# Side-chain edits to a nanobody directed at a Nif11 domain-containing protein

The target is a Nif11 domain-containing protein from Nostocales, and the sequence used may represent a single domain of it. The binder is a 126-residue nanobody, numbered sequentially along its chain.

Target sequence: MAASKFDDTLAAIELNAARKLNWDYKQFKECFSFTVNQEAIEIAPKKIQLQESELQTLKQALLDYGFQYKKTVNDFILVFEQDVELR

Starting nanobody: QVQLVESGGGLVQAGGSLRLSCAVSGRTSGTVSVGWFRQAPGKEREFVATIVWILGKTLYADSVKGRFTISRDTAKNMVFLQMNSLKIEDTALYYCAVRGPPARGRSYTAEAYDYWGQGTQVTVSS

Predicted starting complex, target first:
Amino acid sequence: MAASKFDDTLAAIELNAARKLNWDYKQFKECFSFTVNQEAIEIAPKKIQLQESELQTLKQALLDYGFQYKKTVNDFILVFEQDVELR
Amino acid sequence: QVQLVESGGGLVQAGGSLRLSCAVSGRTSGTVSVGWFRQAPGKEREFVATIVWILGKTLYADSVKGRFTISRDTAKNMVFLQMNSLKIEDTALYYCAVRGPPARGRSYTAEAYDYWGQGTQVTVSS
Repeated sequence: MAASKFDDTLAAIELNAARKLNWDYKQFKECFSFTVNQEAIEIAPKKIQLQESELQTLKQALLDYGFQYKKTVNDFILVFEQDVELR
Repeated sequence: QVQLVESGGGLVQAGGSLRLSCAVSGRTSGTVSVGWFRQAPGKEREFVATIVWILGKTLYADSVKGRFTISRDTAKNMVFLQMNSLKIEDTALYYCAVRGPPARGRSYTAEAYDYWGQGTQVTVSS
């Protein structure tokens, strides 16, 4: 088996989120934009509104990687920071 | 599933510098963090430094803060530990370790890490 690359970690987080939502991965990528900086992963829905159950599922998917939902900015950008209990 | 190989250890005089490397291979997608730990004879494995893979954010043990720097090269699947101003007390077998999902525990506890290398010896002489 060929070695996996570390730089695929964002893709793995996205895939985990799609799987937990039970969405096709291509569909998921069309509906969300992920941005990463030194403090947070920011997730912006594109042309969709999340139902509460979907939002809770997305929160759990990020928590698997040690990121906890902290706030929503500009009314739609979900901000996830490293979970204090998992630092 | 994940293989880790440390290198760069050796004998160095106190006050000197050494750079450790950790080559990570296998199923490394989804890596949450990569850390360095060390173990001196007769002592428990001790946290040294960790880096959160996707963010690049670092955390250091107080005993090495300001002297050691952890870094990563995501293209090469490499993690490094630059060790400066080495002290005799830094003598230990140094391990790198990978923390995968689902994340559990604190990044400075050995039990939070799922995969470990065999270690590379660092010996600091007076």

The site combines helix, strand and loop. At the start, CDR2 lies against target Thr9, Leu10, Val36, Gln38 to Ala40 and Phe67, while CDR3 reaches target Asp64, Tyr65 and the C-terminal tail, Val84 to Arg87. All structures and outcomes here are computed, and none is measured experimentally. Each variant is compared with its parent, the best design up to that point.

## L59G/P101T

L59G/P101T yields a binder predicted to grip the target more firmly than the starting design. In CDR3, Thr101 keeps the proline's packing on target Tyr65 and adds a hydrogen bond to the backbone of target Asp64. In CDR2, Leu59 has no stable contact, and its glycine replacement only grazes target Val84. Binder Thr50 and Tyr108 now pack on that valine, and binder Lys57 bonds to the backbone of target Gln82. Removing the leucine may let the tail approach, although neither edit is tested alone. This variant becomes the parent.

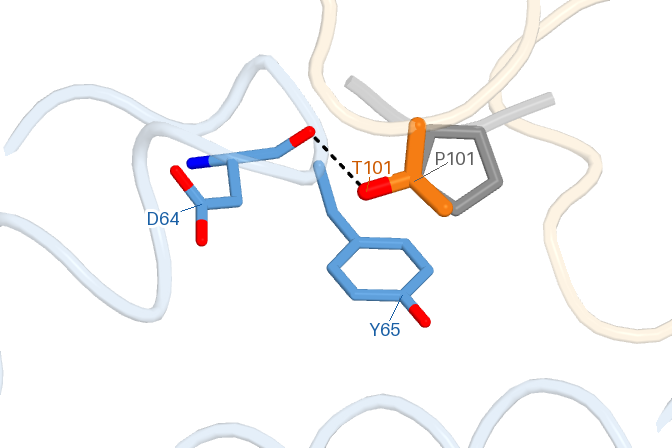
P101T beside target Asp64 and Tyr65, with the old side chain gray, the new one orange and target residues blue. Dashes in these pictures mark polar contacts in a single prediction; the discussion ignores those that don't recur across predictions.

## V52T

V52T is likely a setback for predicted binding. The CDR2 threonine preserves the valine's packing on target Gln82 and adds a hydrogen bond to it. However, binder Thr50, Ile54 and Leu55 lose packing on target Val84, Val36 and Glu39, respectively, which may outweigh the new bond. The parent stays.

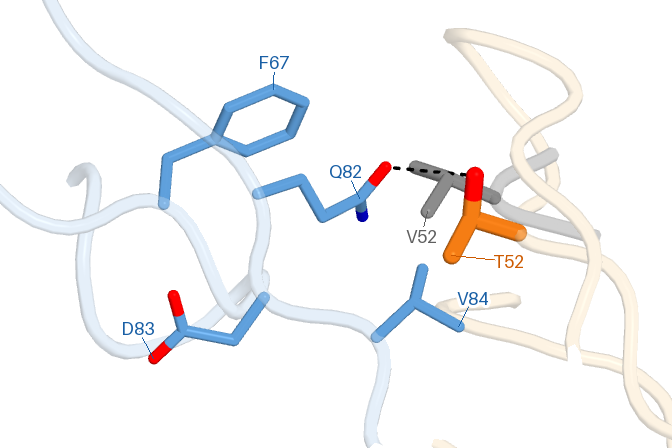
V52T with target Phe67, Gln82, Asp83 and Val84.

## V52T/R99L

There is reason to expect that V52T/R99L weakens binding. Binder Thr52 again bonds to target Gln82 and also packs on target Val84. In CDR3, Leu99 meets target Leu86, a hydrophobic pairing, where the arginine merely brushed target Gln82. These gains apparently do not offset what the binder loses: Ile54 on target Val36, Tyr108 on target Val84, and the Lys57 bond to target Gln82. The pair is set aside.

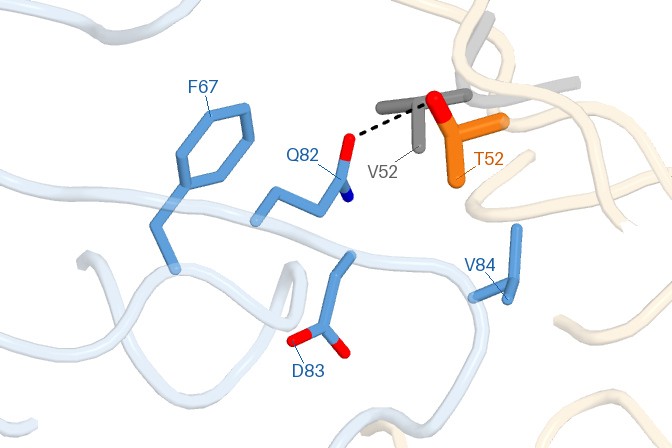
V52T, from the V52T/R99L variant, with target Phe67 and Gln82 to Val84.

## I54F

Taken alone, the I54F variant may well bind much less tightly than the parent in the model. Ile54, in CDR2, sits among target Phe6, Thr9, Leu10, Val36 and Phe67. Phenylalanine keeps these neighbors and reaches target Ile13 and Ile41, but binder Leu55 loses its packing on target Glu39. The rigid ring may be too bulky for this hydrophobic patch, displacing the loop even as it touches more. Isoleucine is retained.

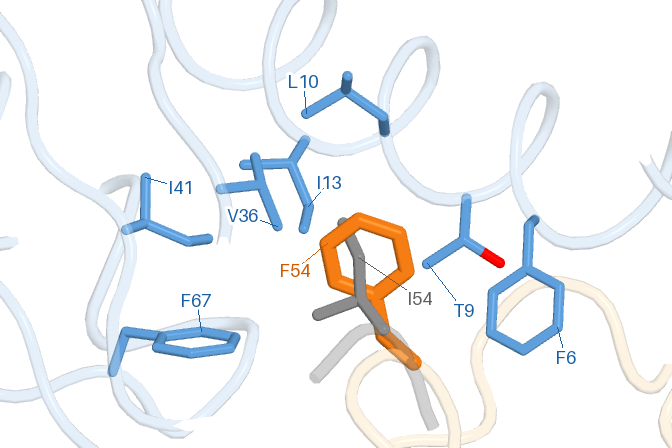
I54F among target Phe6, Thr9, Leu10, Ile13, Val36, Ile41 and Phe67.

## S29V/S107R/Y108F

S29V/S107R/Y108F gives a binder expected to hold the target less firmly. CDR1 position 29 is marginal with either side chain. In CDR3, Arg107 turns a glancing contact into a salt bridge with target Asp83, but Phe108 keeps none of the tyrosine's packing on target Val84, Glu85 and Leu86. Binder Thr50 and Lys57 also release target Val84, and Lys57 loses its bond to target Gln82. A looser hold on the tail plausibly explains the result, and the parent stands.

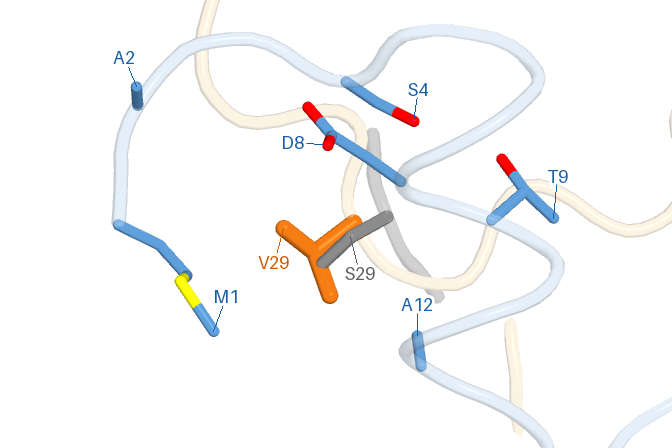
S29V near target Ser4, Asp8, Thr9 and Ala12.

## V52T/R99L/T101P

V52T/R99L/T101P is likely a large improvement in modelled binding. Binder Thr52 and Leu99 engage target Gln82, Val84 and Leu86 as in V52T/R99L. Pro101 gives up the bond to target Asp64 but still packs on target Tyr65. Binder Ser29 gains a backbone hydrogen bond to that tyrosine, Val32 reaches target Leu86, and Ser107 bonds to the backbone of target Val84, while Thr50 and Tyr108 shed packing on the tail.

Only position 101 separates this variant from V52T/R99L, so proline makes the difference in this background, perhaps by stiffening CDR3 in a shape that suits the other edits. All three are carried forward.

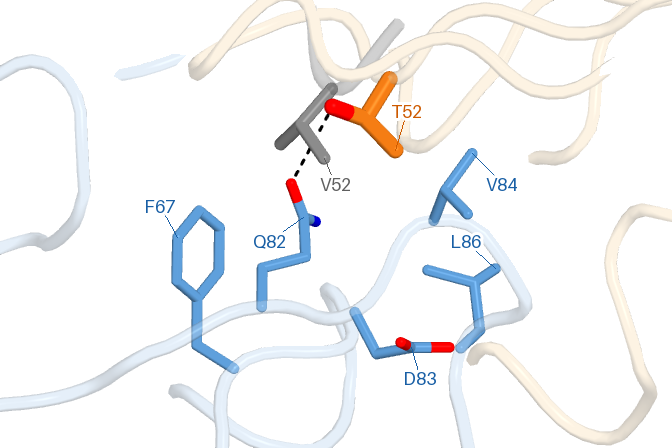
V52T, from the V52T/R99L/T101P variant, with target Phe67, Gln82 to Val84 and Leu86.

## L55S/G59L

L55S/G59L is expected to make binding far weaker, and no reliable complex emerges. In the parent's CDR2, Leu55 packs on target Glu39, Ala40 and Phe67, a surface that small, polar serine would cover poorly. Leu59 also restores bulk near target Val84. Either edit could be responsible, and both are discarded.

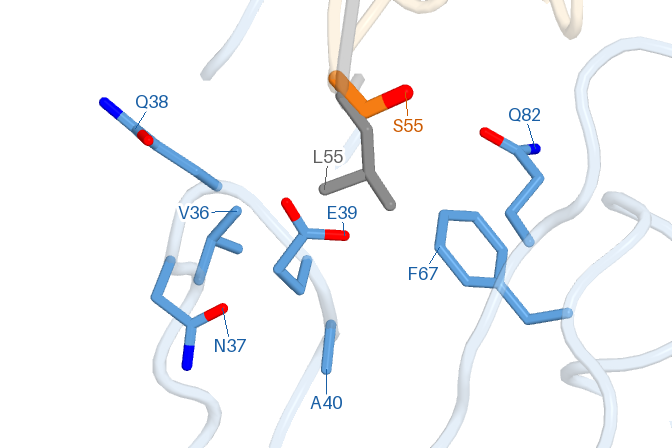
L55S laid onto the parent's pose, near target Val36 to Ala40, Phe67 and Gln82.

## I54A/T58N/S107T

The I54A/T58N/S107T variant may well bind far less tightly, according to the prediction. Binder Ala54 retains target Phe67 but loses Thr9, Leu10, Val36 and Ile41, probably leaving the hydrophobic patch underfilled. CDR2 position 58 remains peripheral. Binder Thr107 keeps the bond to target Val84 but forfeits the serine's backbone pairing with target Glu85 and its packing on Glu85 and Leu86. Binder Val32 and Lys57 also leave the tail. The blame cannot be divided, and the parent is kept.

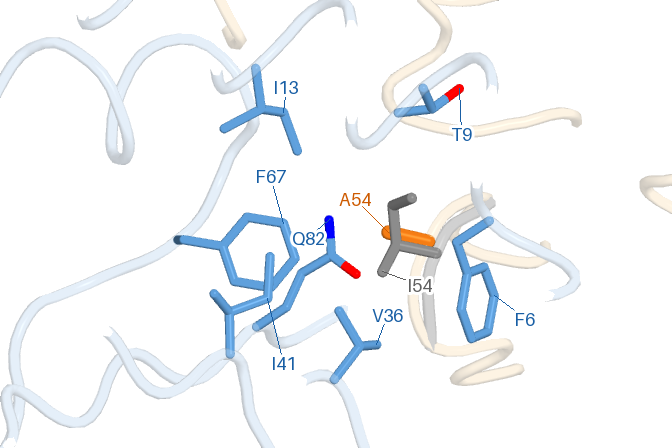
I54A with target Phe6, Thr9, Ile13, Val36, Ile41, Phe67 and Gln82.

## G30M/T52S/P101G

G30M/T52S/P101G yields a binder predicted to grip far less firmly, with no dependable pose. Methionine adds bulk where Gly30 of CDR1 skims target Thr9, Ala12 and Tyr65. Binder Ser52 lacks a methyl group that may help packing on target Gln82 and Val84, and Gly101 removes the ring resting on target Tyr65. Any of these could matter, and none is kept.

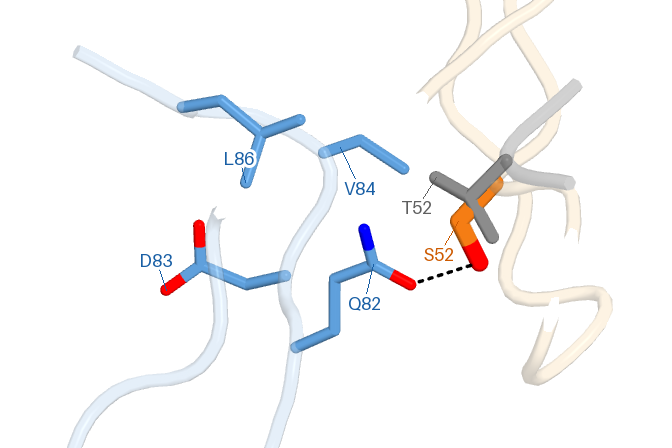
T52S with target Gln82, Asp83, Val84 and Leu86.

## S29L/L55K/K57R

S29L/L55K/K57R is likely a major setback for predicted binding, and its placement on the target is uncertain. Binder Lys55 would bring a charge to the leucine's seat on target Ala40 and Phe67. Binder Arg57 stays positive but may not reproduce the lysine's salt bridge to target Glu39 and bond to target Gln82. Leu29 enlarges a binder residue whose backbone bonds to target Tyr65. The causes are inseparable, and the parent remains.

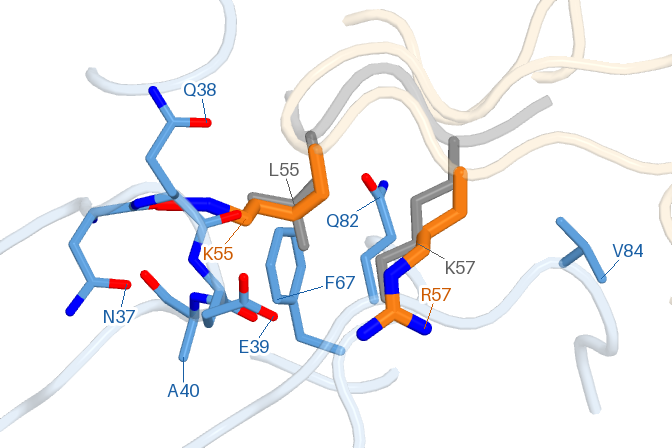
L55K and K57R near target Asn37 to Ala40, Phe67, Gln82 and Val84.

## S29N

There is reason to expect that S29N strengthens binding. Asparagine, like serine, makes a backbone hydrogen bond from CDR1 to target Tyr65, so the contacts do not explain the gain. This variant becomes the parent.

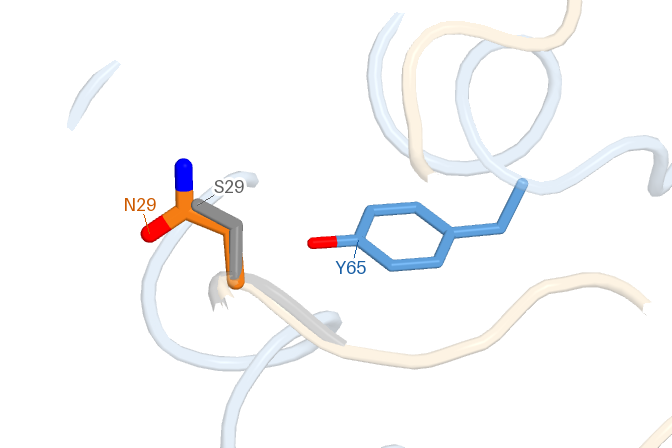
S29N beside target Tyr65.

## Y108L

By itself, Y108L may well leave modelled binding much looser than the parent's. Binder Tyr108 packs on target Glu85, whereas leucine also covers target Val84 and Leu86. Binder Thr50 regains target Val84, but Val32 loses target Leu86, and Lys57 loses both Val84 and its bond to target Gln82. The leucine may draw the tail away from better partners, so tyrosine stays.

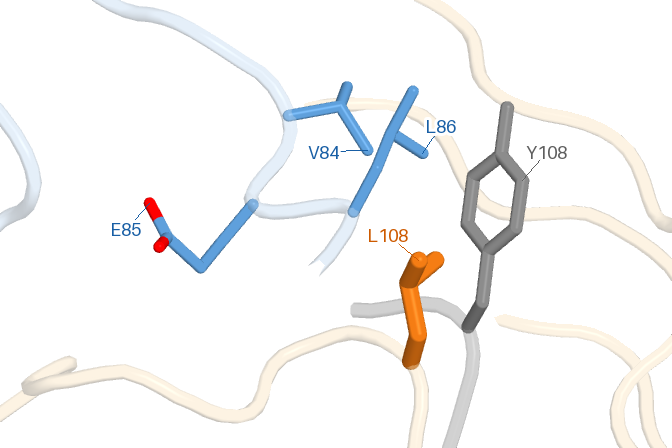
Y108L with target Val84, Glu85 and Leu86.

## T28N/T31Y

T28N/T31Y produces a binder with a far weaker predicted grip. In CDR1, Asn28 grazes target Lys5, where threonine had no lasting contact. Tyr31 keeps the backbone bond to target Thr9 and packs on Lys5, which binder Gly26 and Trp53 also engage. Binder Ile54 exchanges target Ile41 for Phe6, and Arg106 leaves the like-charged target Arg87. A shift toward the target's N-terminus may unseat the binder, though the contacts give no clear cause. Neither edit is adopted.

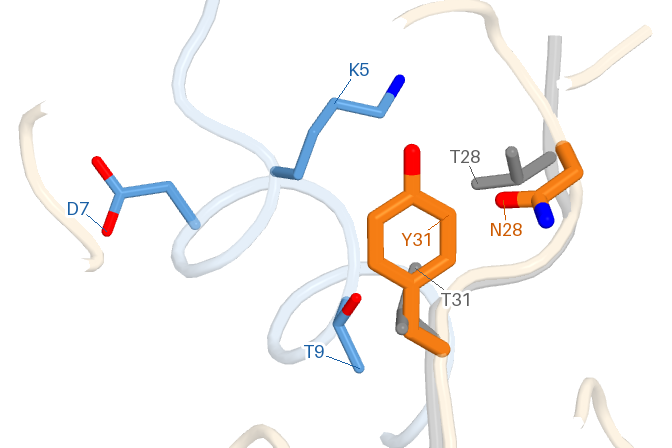
T28N and T31Y near target Lys5, Asp7 and Thr9.

## L55T

L55T is likely a severe setback for computed binding, with no credible pose remaining. This single edit isolates binder position 55. Threonine is shorter and more polar than leucine and probably cannot replace its packing on target Glu39, Ala40 and Phe67. Leucine is retained.

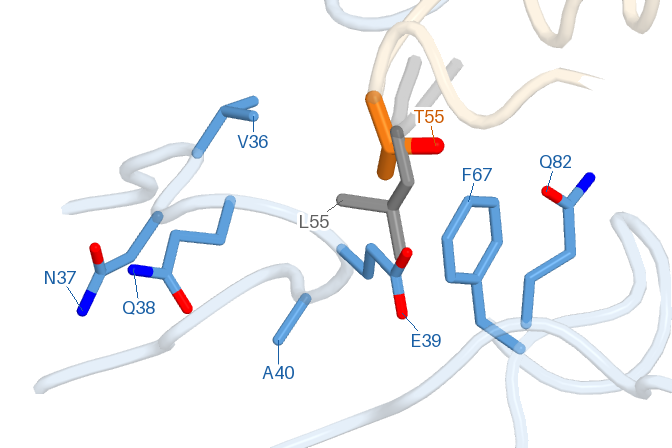
L55T near target Val36 to Ala40, Phe67 and Gln82.

## G105Q

G105Q is expected to make binding weaker. Either residue at this CDR3 position only skirts target Glu85 and Leu86. Binder Thr50 gains target Val84, but Ser107 loses its backbone pairing with target Glu85, and Lys57 loses target Gln82 and Val84. Glycine may permit a loop shape that aligns the tail, and it is kept.

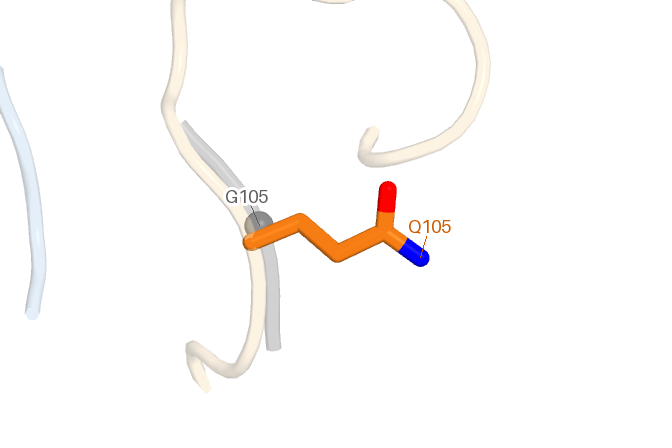
G105Q, with no target residue near enough to be drawn.

## N29F/L55F/G105P

In the model, the N29F/L55F/G105P variant may well bind much less tightly than the parent, and it finds no trustworthy pose. Binder Phe29 brings bulk beside target Tyr65, Phe55 sets a rigid ring against target Glu39, Ala40 and Phe67, and Pro105 constrains a flexible point in CDR3. Their separate effects are unknown, and the parent stands.

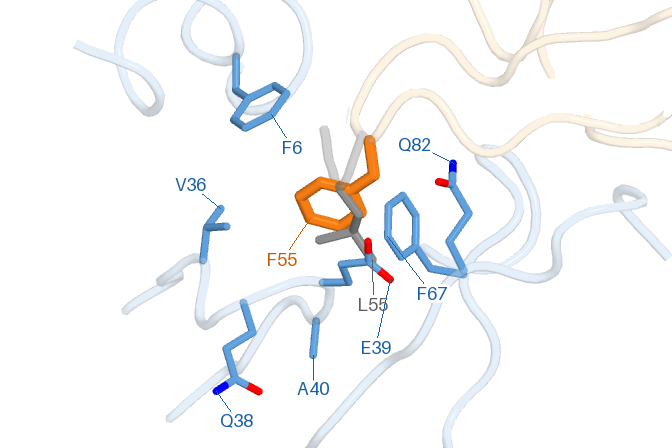
L55F near target Phe6, Val36, Gln38 to Ala40, Phe67 and Gln82.

## The resulting design and what the target favors

The best design carries S29N/V52T/L59G/R99L, with position 101 back at proline. Its interface is modelled with confidence, and its predicted binding is far better than that of the start.

Final nanobody: QVQLVESGGGLVQAGGSLRLSCAVSGRTNGTVSVGWFRQAPGKEREFVATITWILGKTGYADSVKGRFTISRDTAKNMVFLQMNSLKIEDTALYYCAVLGPPARGRSYTAEAYDYWGQGTQVTVSS

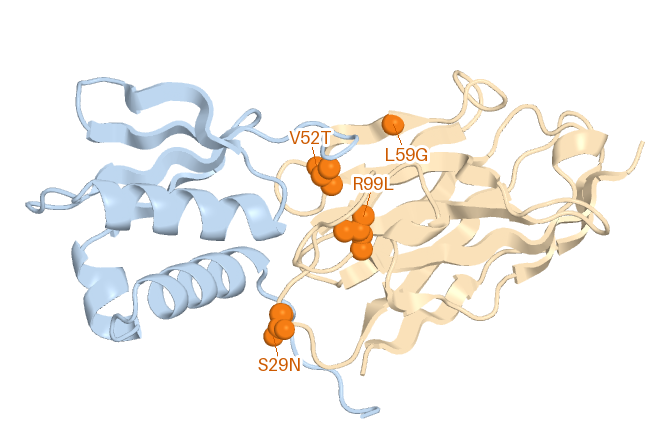
The final complex, with the target pale blue, the binder pale orange and side chains that differ from the start as orange spheres.

The predictions favor medium-sized aliphatic side chains in CDR2: Ile54 against target Thr9, Leu10, Val36, Ile41 and Phe67, and Leu55 against target Glu39, Ala40 and Phe67. Every variant replacing either fares far worse, although only I54F and L55T are tested alone. Beside them, binder Lys57 supplies a positive charge for target Glu39 and a hydrogen bond to the backbone of target Gln82, and each variant that loses this bond is predicted to bind more weakly.

Along the target's tail, the predictions favor binder Thr52 at Gln82 and a hydrophobic Leu99 at Leu86, provided that a proline at binder position 101 accompanies them, resting on target Tyr65. A small Ser107 pairs with the tail's backbone, with Gly105 and Tyr108 best left in place and Gly59 present in every improved design. In CDR1, polar Asn29 is preferred beside target Tyr65. The edits to avoid are those that change the size or polarity of binder residues 54 and 55, or that add local contacts while loosening the hold on the tail.